# Nanobody mutations against the InsJ-like helix-turn-helix protein

The target was the insertion element IS150 protein InsJ-like helix-turn-helix domain-containing protein from Bacillota.

Target sequence: MIDMIQKQNILLSYYREGKSQREIEAMTGIARKTISKYIREYEQWRQEVEMSEKHSDIGELIQAIVEAPTYRWT

Starting nanobody, numbered sequentially along the chain: QVQLVESGGGSVQAGGSLRLSCAASGVPDLLLIEGWFRQAPGKQREFVAAIFVFGGTTYYADSVKGRFTITRDNAKNTMYLQMDSLKPEDTAVYYCNALTMDSNNRPTSYWGQGTQVTVSS

Backbone model:
């Protein structure tokens, strides 16, 4: 079972620091297969949120989501 | 226990600047979106700005575009709102919000206690 803080840091290294999955594996010891899984899970979530914003102000979407946190992404 | 602590509020003259901070601690889940909302007396809380933590994409309410800039220091788990060219209409309590997701895809939203921003003409 992996630490959610560790998962957060892996995704930040990839998206914000521009590190490759190989670099993250070398730095953390986490298998590249696991790193790739986390990236795919996040990208699926991101696509779903962005697709639902096709017709309206994304600020309104964000406000609705944060005010009703029981909302299920899919 | 999750804590979102706002700071940087205060009083300024119209045309002035303030920088708000929101430090997040104790977040047990994946942090996906952070944002700023504000509430003026007698009004509903309204969206100001948001940042997607991993992708870095930012969004702003039309009323603040070009004047406010949201950024995030990922190492400190701290979000900032740079507020320039402030107007009396920006007077409100400003709240930070953190949207998280657990390993079962269940979202949770956390709010700070608010910081007052007052802009006098």
């Amino acid at each position: 079972m992996i630490d959610m803080i560790q998962k957060q840091n892996i995704l930040l290294s990839y998206y914000r620091e521009g590190k490759s999955q190989r670099e993250i594996e070398a730095m953390t010891g986490i298998a590249r297969k696991t790193i790739s899984k986390y990236i795919r899970e996040y990208e699926q979530w991101r696509q779903e949120v962005e697709m639902s914003e096709k017709h309206s102000d994304i600020g309104e979407l964000i406000q609705a989501i944060v005010e009703a946190p029981t909302y299920r992404w899919t | 226990q999750v804590q979102l602590v706002e700071s940087g509020g205060g009083s300024v003259q119209a045309g002035g600047s303030l920088r708000l901070s929101c430090a997040a601690s104790g977040v047990p889940d994946l942090l996906l979106i952070e944002g700023w909302f504000r509430q003026a007396p007698g009004k509903q809380r309204e969206f100001v700005a948001a940042i997607f933590v991993f992708g870095g994409t930012t969004y702003y309410a039309d009323s603040v575009k070009g004047r406010f800039t949201i950024t995030r220091d990922n190492a400190k788990n701290t979000m900032y709102l740079q507020m320039d060219s402030l107007k009396p209409e920006d007077t409100a309590v400003y709240y930070c919000n953190a949207l998280t997701m657990d390993s079962n895809n269940r979202p949770t939203s956390y709010w700070g206690q608010g910081t007052q921003v007052t802009v006098s003409s």

All structures were predicted, and the effect of each mutation was inferred from computation rather than measured.

## G55→R

In the starting design, the first template, G55 of CDR2 made a backbone hydrogen bond to target Y42. Arginine was predicted to improve binding and was carried forward. It lay against target Y15, Y42 and R46, formed a salt bridge with E43 and hydrogen-bonded through backbone to R16. These additions probably outweighed repulsion from the target's nearby R46.

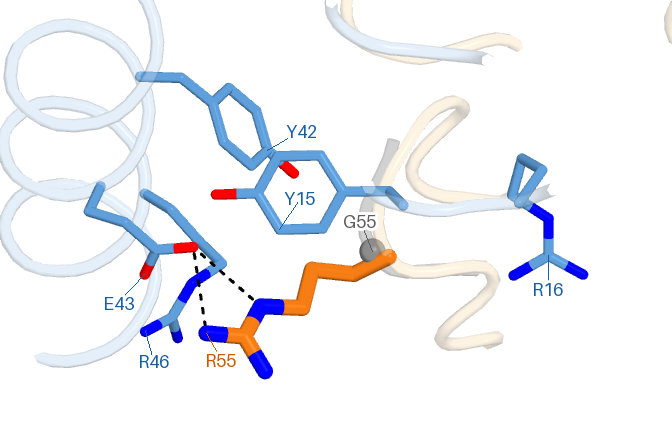
G55→R beside target Y15, R16, Y42, E43 and R46, with the old residue gray, the new one orange and the target's residues blue. Throughout, dashed lines are the polar contacts of just the one model drawn; some don't hold up in repeat predictions, and the text doesn't count them.

## F54→G

The CDR2 ring of F54 sat among target Q8, L11, L12, Y15 and Y42. With glycine the modelled interaction became much weaker, and the template stayed. The variant could not be placed reliably on the target, suggesting that the ring anchored the nanobody in this largely hydrophobic patch.

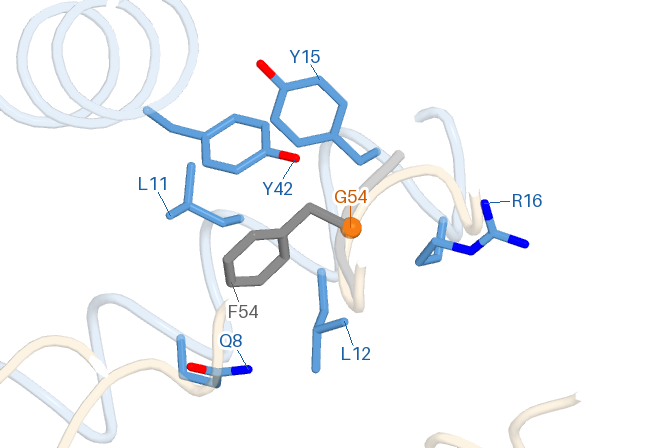
F54→G, laid onto the template's pose, with target Q8, L11, L12, Y15 and Y42.

## L31→F + S109→Y

L31 in CDR1 made a backbone hydrogen bond to target Q8, while S109 in CDR3 touched target V66 and hydrogen-bonded to its backbone. The pair gave a much poorer predicted binder and was dropped. Both bonds vanished, although Y109 still touched V66, and nanobody F52 lost target R46, V49 and E50. The bulky rings may have shifted the nanobody, but their effects could not be separated.

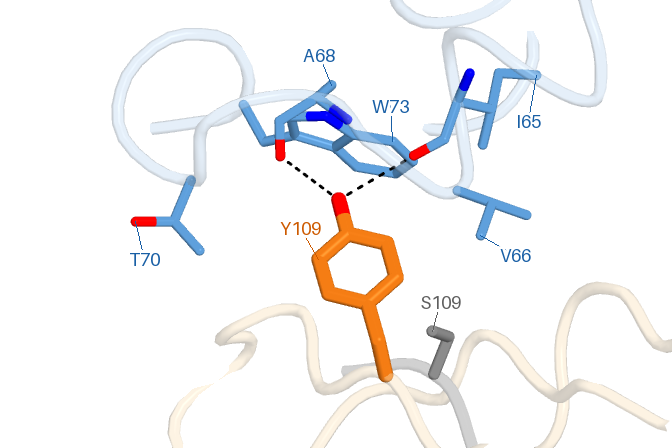
S109→Y near target I65, V66, A68, T70 and W73.

## V53→A

V53 in CDR2 only grazed target Q8, L12 and R16. Alanine was predicted to impair binding severely and was not kept. Nanobody R55 lost target Y42, and framework N74 lost target L12, so valine may have supported its neighbours more than it gripped the target.

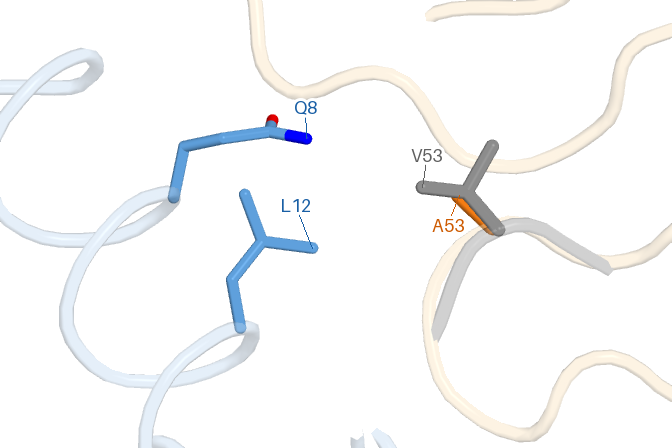
V53→A near target Q8 and L12.

## L32→I + S103→F

L32 in CDR1 rested on target Y42 and W45, and S103 in CDR3 brushed target M4. Together the mutations were expected to hurt, so the template stood. F103 settled against M4, but I32 kept only W45, and nanobody Y59 lost a hydrogen bond to target E50. The added contact apparently did not make up for the losses.

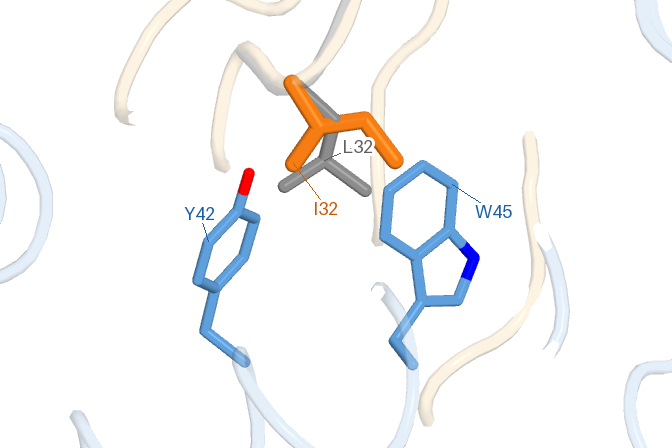
L32→I beside target Y42 and W45.

## V53→I

V53, still at the fringe of target Q8, L12 and R16, was next lengthened to isoleucine. Predicted binding was essentially unchanged, and valine was retained. Isoleucine made the same faint contacts. Its branched shape resembles valine's and probably supplied support that alanine could not.

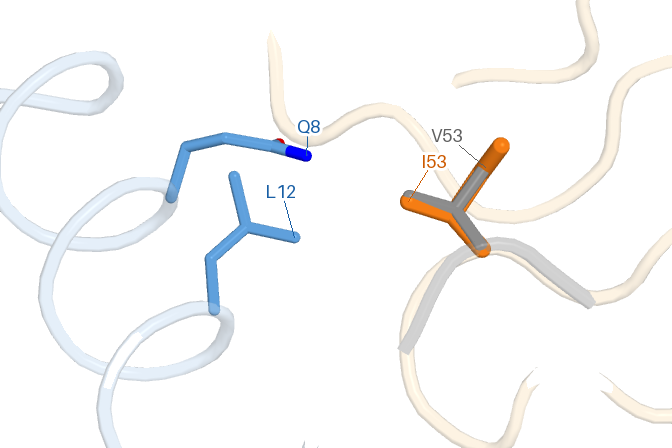
V53→I near target Q8 and L12.

## R55→P

R55 lay along target Y15, Y42 and R46 and paired with E43. Proline made the modelled interaction far weaker and was discarded. It still touched Y15 and R46 but lost Y42, the salt bridge and the backbone bond to target R16. Its rigid ring may also have distorted CDR2.

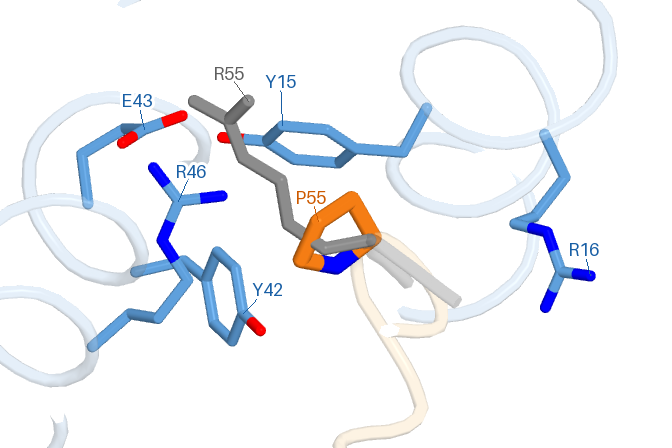
R55→P with target Y15, R16, Y42, E43 and R46.

## P28→W

P28 in CDR1 had only slight contact with target M4. Tryptophan made no appreciable difference to predicted binding and was not adopted. It reached target I5 while nanobody L99 lost target V66, so extra bulk at this edge seemed to offer no net gain.

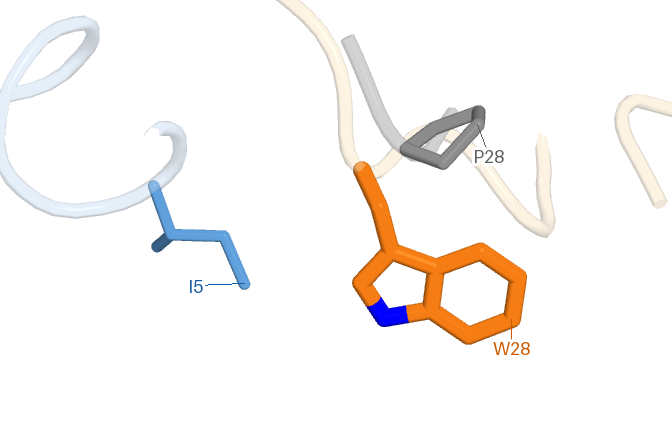
P28→W next to target I5.

## L30→P

L30 in CDR1 nestled against K7, Q8 and L11 on a target helix. The proline variant was a far poorer predicted binder, with no dependable placement on the target, and leucine stayed. Proline probably both removed hydrophobic contact and constrained the loop's backbone.

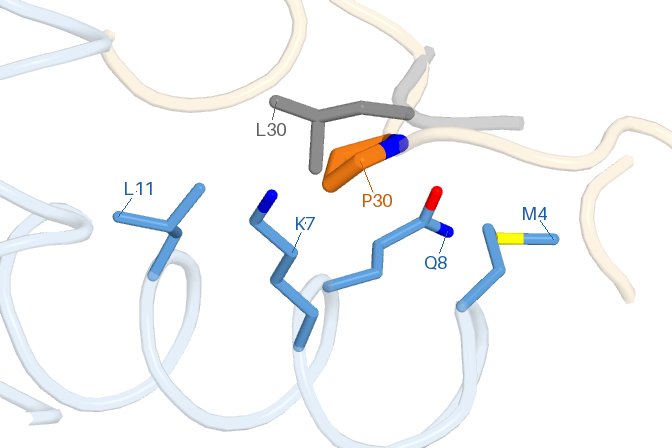
L30→P near target M4, K7, Q8 and L11.

## G56→Q + T57→H

In the template's CDR2, G56 skimmed target R16 and T57 skimmed target E50. The modelled interaction got stronger with this pair, which joined the template. Q56 lay against R16, and H57 contacted and hydrogen-bonded to E50, although nanobody R55 lost its backbone bond to R16. Longer polar side chains plausibly suited these charged residues, but neither mutation was tested alone.

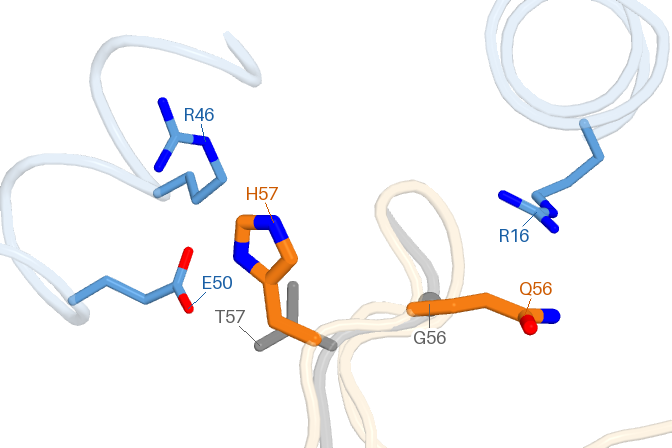
G56→Q + T57→H with target R16, R46 and E50.

## S109→M

S109 touched target V66 and hydrogen-bonded to its backbone. Methionine was expected to hurt badly and was set aside. It contacted target I62 and V66 but could not replace the hydroxyl's bond, and framework R45 lost its backbone bond to target Q63. Hydrophobic bulk seemed a poor exchange for a small hydrogen-bond donor.

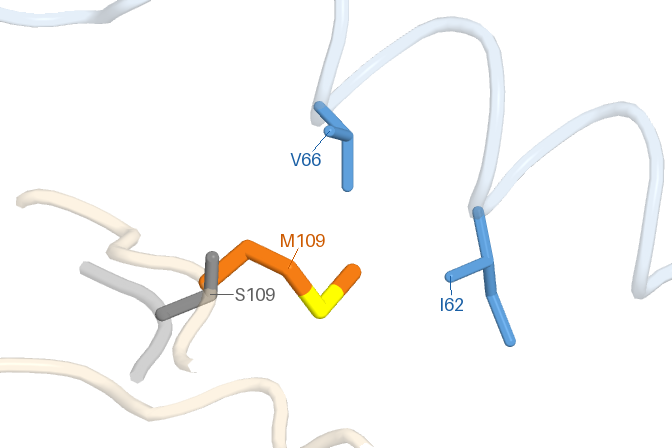
S109→M beside target I62 and V66.

## P107→Y

P107 in CDR3 leaned on target Y71. Tyrosine gave a better predicted binder, which became the template. The ring fitted among target I65, Y71 and W73, and the residue hydrogen-bonded to target W45. It also paired backbone to backbone with Y71. Tyrosine offers a larger surface, a hydroxyl and the backbone NH that proline lacks, and all may have helped.

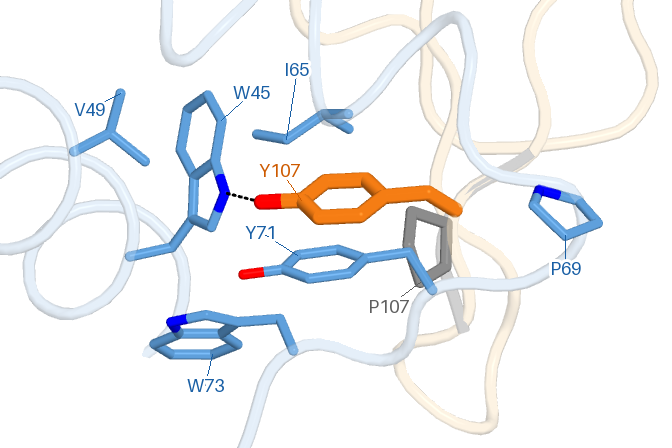
P107→Y among target W45, I65, Y71 and W73.

## F54→S + Q56→E

F54 filled the patch around target L11, L12, Y15 and Y42, and Q56 rested on target R16. Changing both was predicted to impair binding greatly, and neither was kept. S54 retained only Y15 and a backbone bond to Y42. E56 found no stable partner despite its opposite charge to R16, and nanobody R55 lost its salt bridge. Given the F54→G result, losing the ring was the likelier cause.

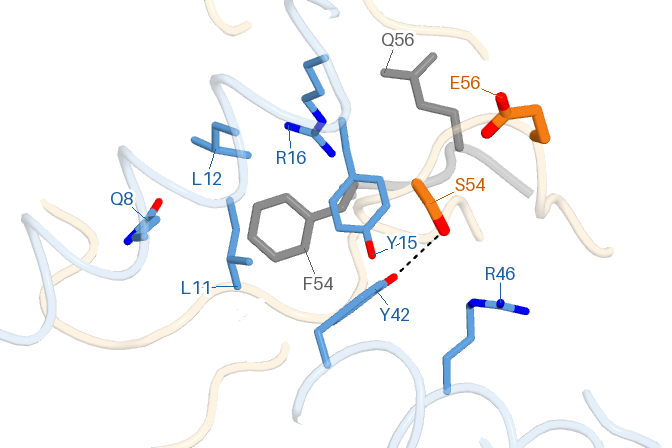
F54→S + Q56→E with target L11, L12, Y15, R16 and Y42.

## F52→V

F52 in CDR2 spanned target W45, R46, V49, E50 and I58. The modelled interaction weakened sharply with valine, leaving the template in place. V52 reached only W45, and nanobody Y59 lost its bond to target E50. Valine was presumably too short to cover this broad surface.

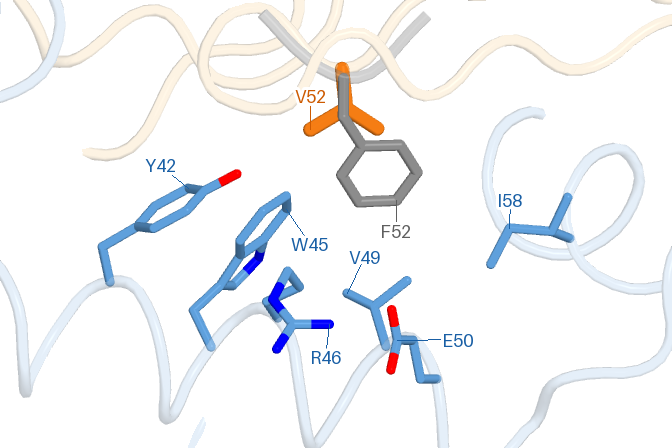
F52→V facing target W45, R46, V49, E50 and I58.

## L31→A

L31 engaged the target through its backbone bond to Q8. Alanine produced a much poorer predicted binder and was rejected. That bond disappeared, as did backbone bonds from nanobody F54 to target R16 and from nanobody N104 to target R72. The leucine side chain may have held CDR1 in shape.

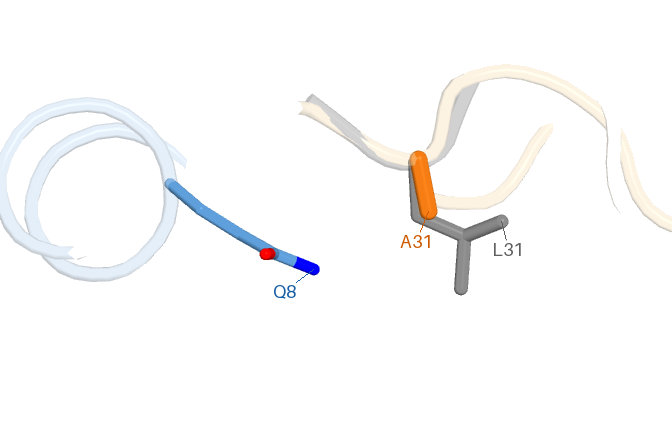
L31→A near target Q8.

## R55→E

R55 paired with target E43 while sitting close to the like-charged target R46. Reversing its charge was expected to hurt, and arginine remained. E55 formed a salt bridge with R46 and a hydrogen bond to target Y42, but the E43 pairing was gone, and nanobody F52 and H57 lost interactions with target E50. Switching partners may have unsettled the rest of CDR2.

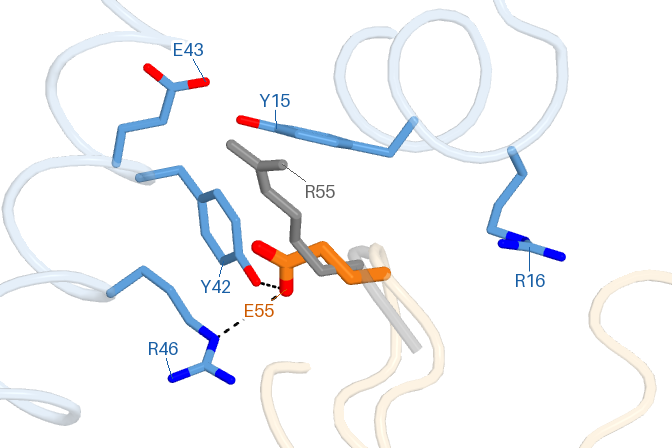
R55→E with target Y15, Y42, E43 and R46.

## L32→I

L32, lying against target Y42 and W45, was now mutated alone. Isoleucine was predicted to impair binding strongly, so leucine was kept. As in the earlier pair, I32 held W45 but lost Y42. The two side chains are equal in size, so branching nearer the backbone probably spoiled the fit.

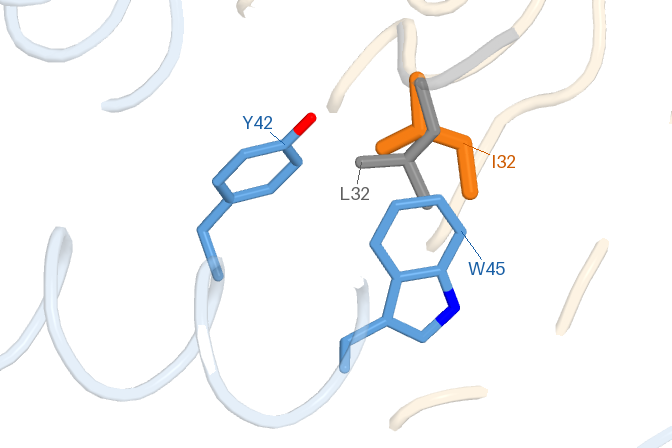
L32→I against target Y42 and W45.

## L31→S

L31, with its backbone bond to target Q8, was next replaced by serine. The modelled interaction became far weaker, and the template was unchanged. The bond survived, so the contacts did not explain the drop. Together with the alanine result, this suggested a structural role for the leucine side chain.

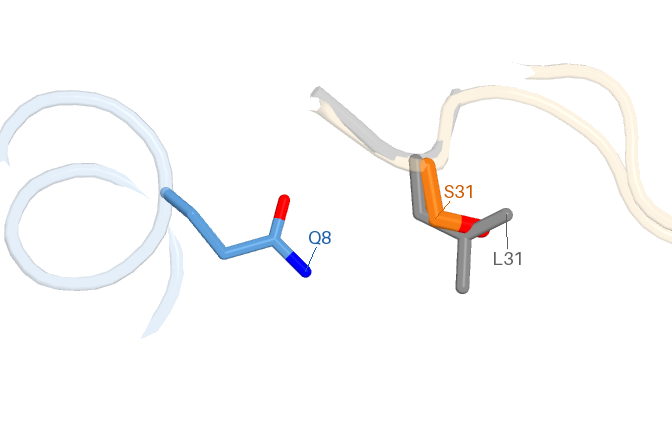
L31→S near target Q8.

## S109→R

S109 still lay against target V66, bonded to its backbone. The arginine variant was a poorer predicted binder and was not carried forward. R109 hydrogen-bonded to the backbone of target I65, V66, A68 and P69, but nanobody I33 lost target I62 and nanobody L99 lost V66. Hydrogen bonding may have made the penalty milder than methionine's, while the length of either side chain disturbed nearby packing.

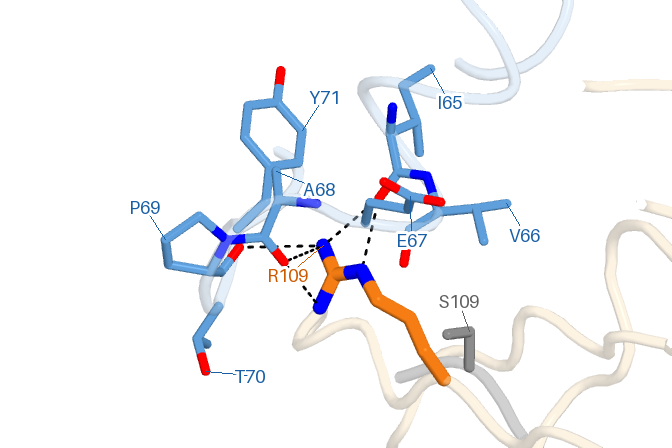
S109→R beside target I65, V66, A68 and P69.

## The resulting design

The best design carried G55→R + G56→Q + T57→H + P107→Y. It was a far better predicted binder than the start, and its interface was modelled with confidence.

Final sequence: QVQLVESGGGSVQAGGSLRLSCAASGVPDLLLIEGWFRQAPGKQREFVAAIFVFRQHTYYADSVKGRFTITRDNAKNTMYLQMDSLKPEDTAVYYCNALTMDSNNRYTSYWGQGTQVTVSS

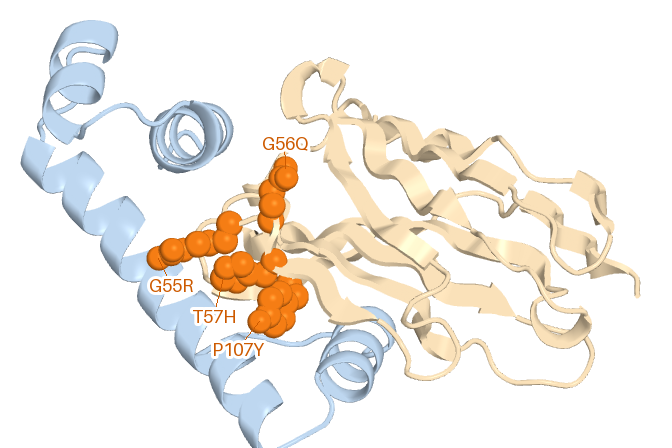
The final complex, with the target pale blue, the nanobody pale orange and side chains that differ from the start as orange spheres.

## What the predictions favored

The predictions favored a hydrophobic core of large aromatics: nanobody F54 against target L11, L12, Y15 and Y42, F52 across target W45, V49 and I58, and Y107 among target I65, Y71 and W73. They also favored leucine at nanobody positions 30, 31 and 32, and a branched valine or isoleucine at 53. Framework F37 and W111 covered target V66 but were never varied.

Around this core, the preferred nanobody residues were polar: R55 reaching target E43, the Q56 and H57 pair facing target R16 and E50, and a small S109 bonded to the backbone of target V66.

The changes to avoid were shrinking nanobody residues 31, 52, 53 or 54, proline at 30 or 55, glutamate at 55, isoleucine at 32 and long side chains at 109. New contacts were not enough for better predicted binding when established ones were lost elsewhere.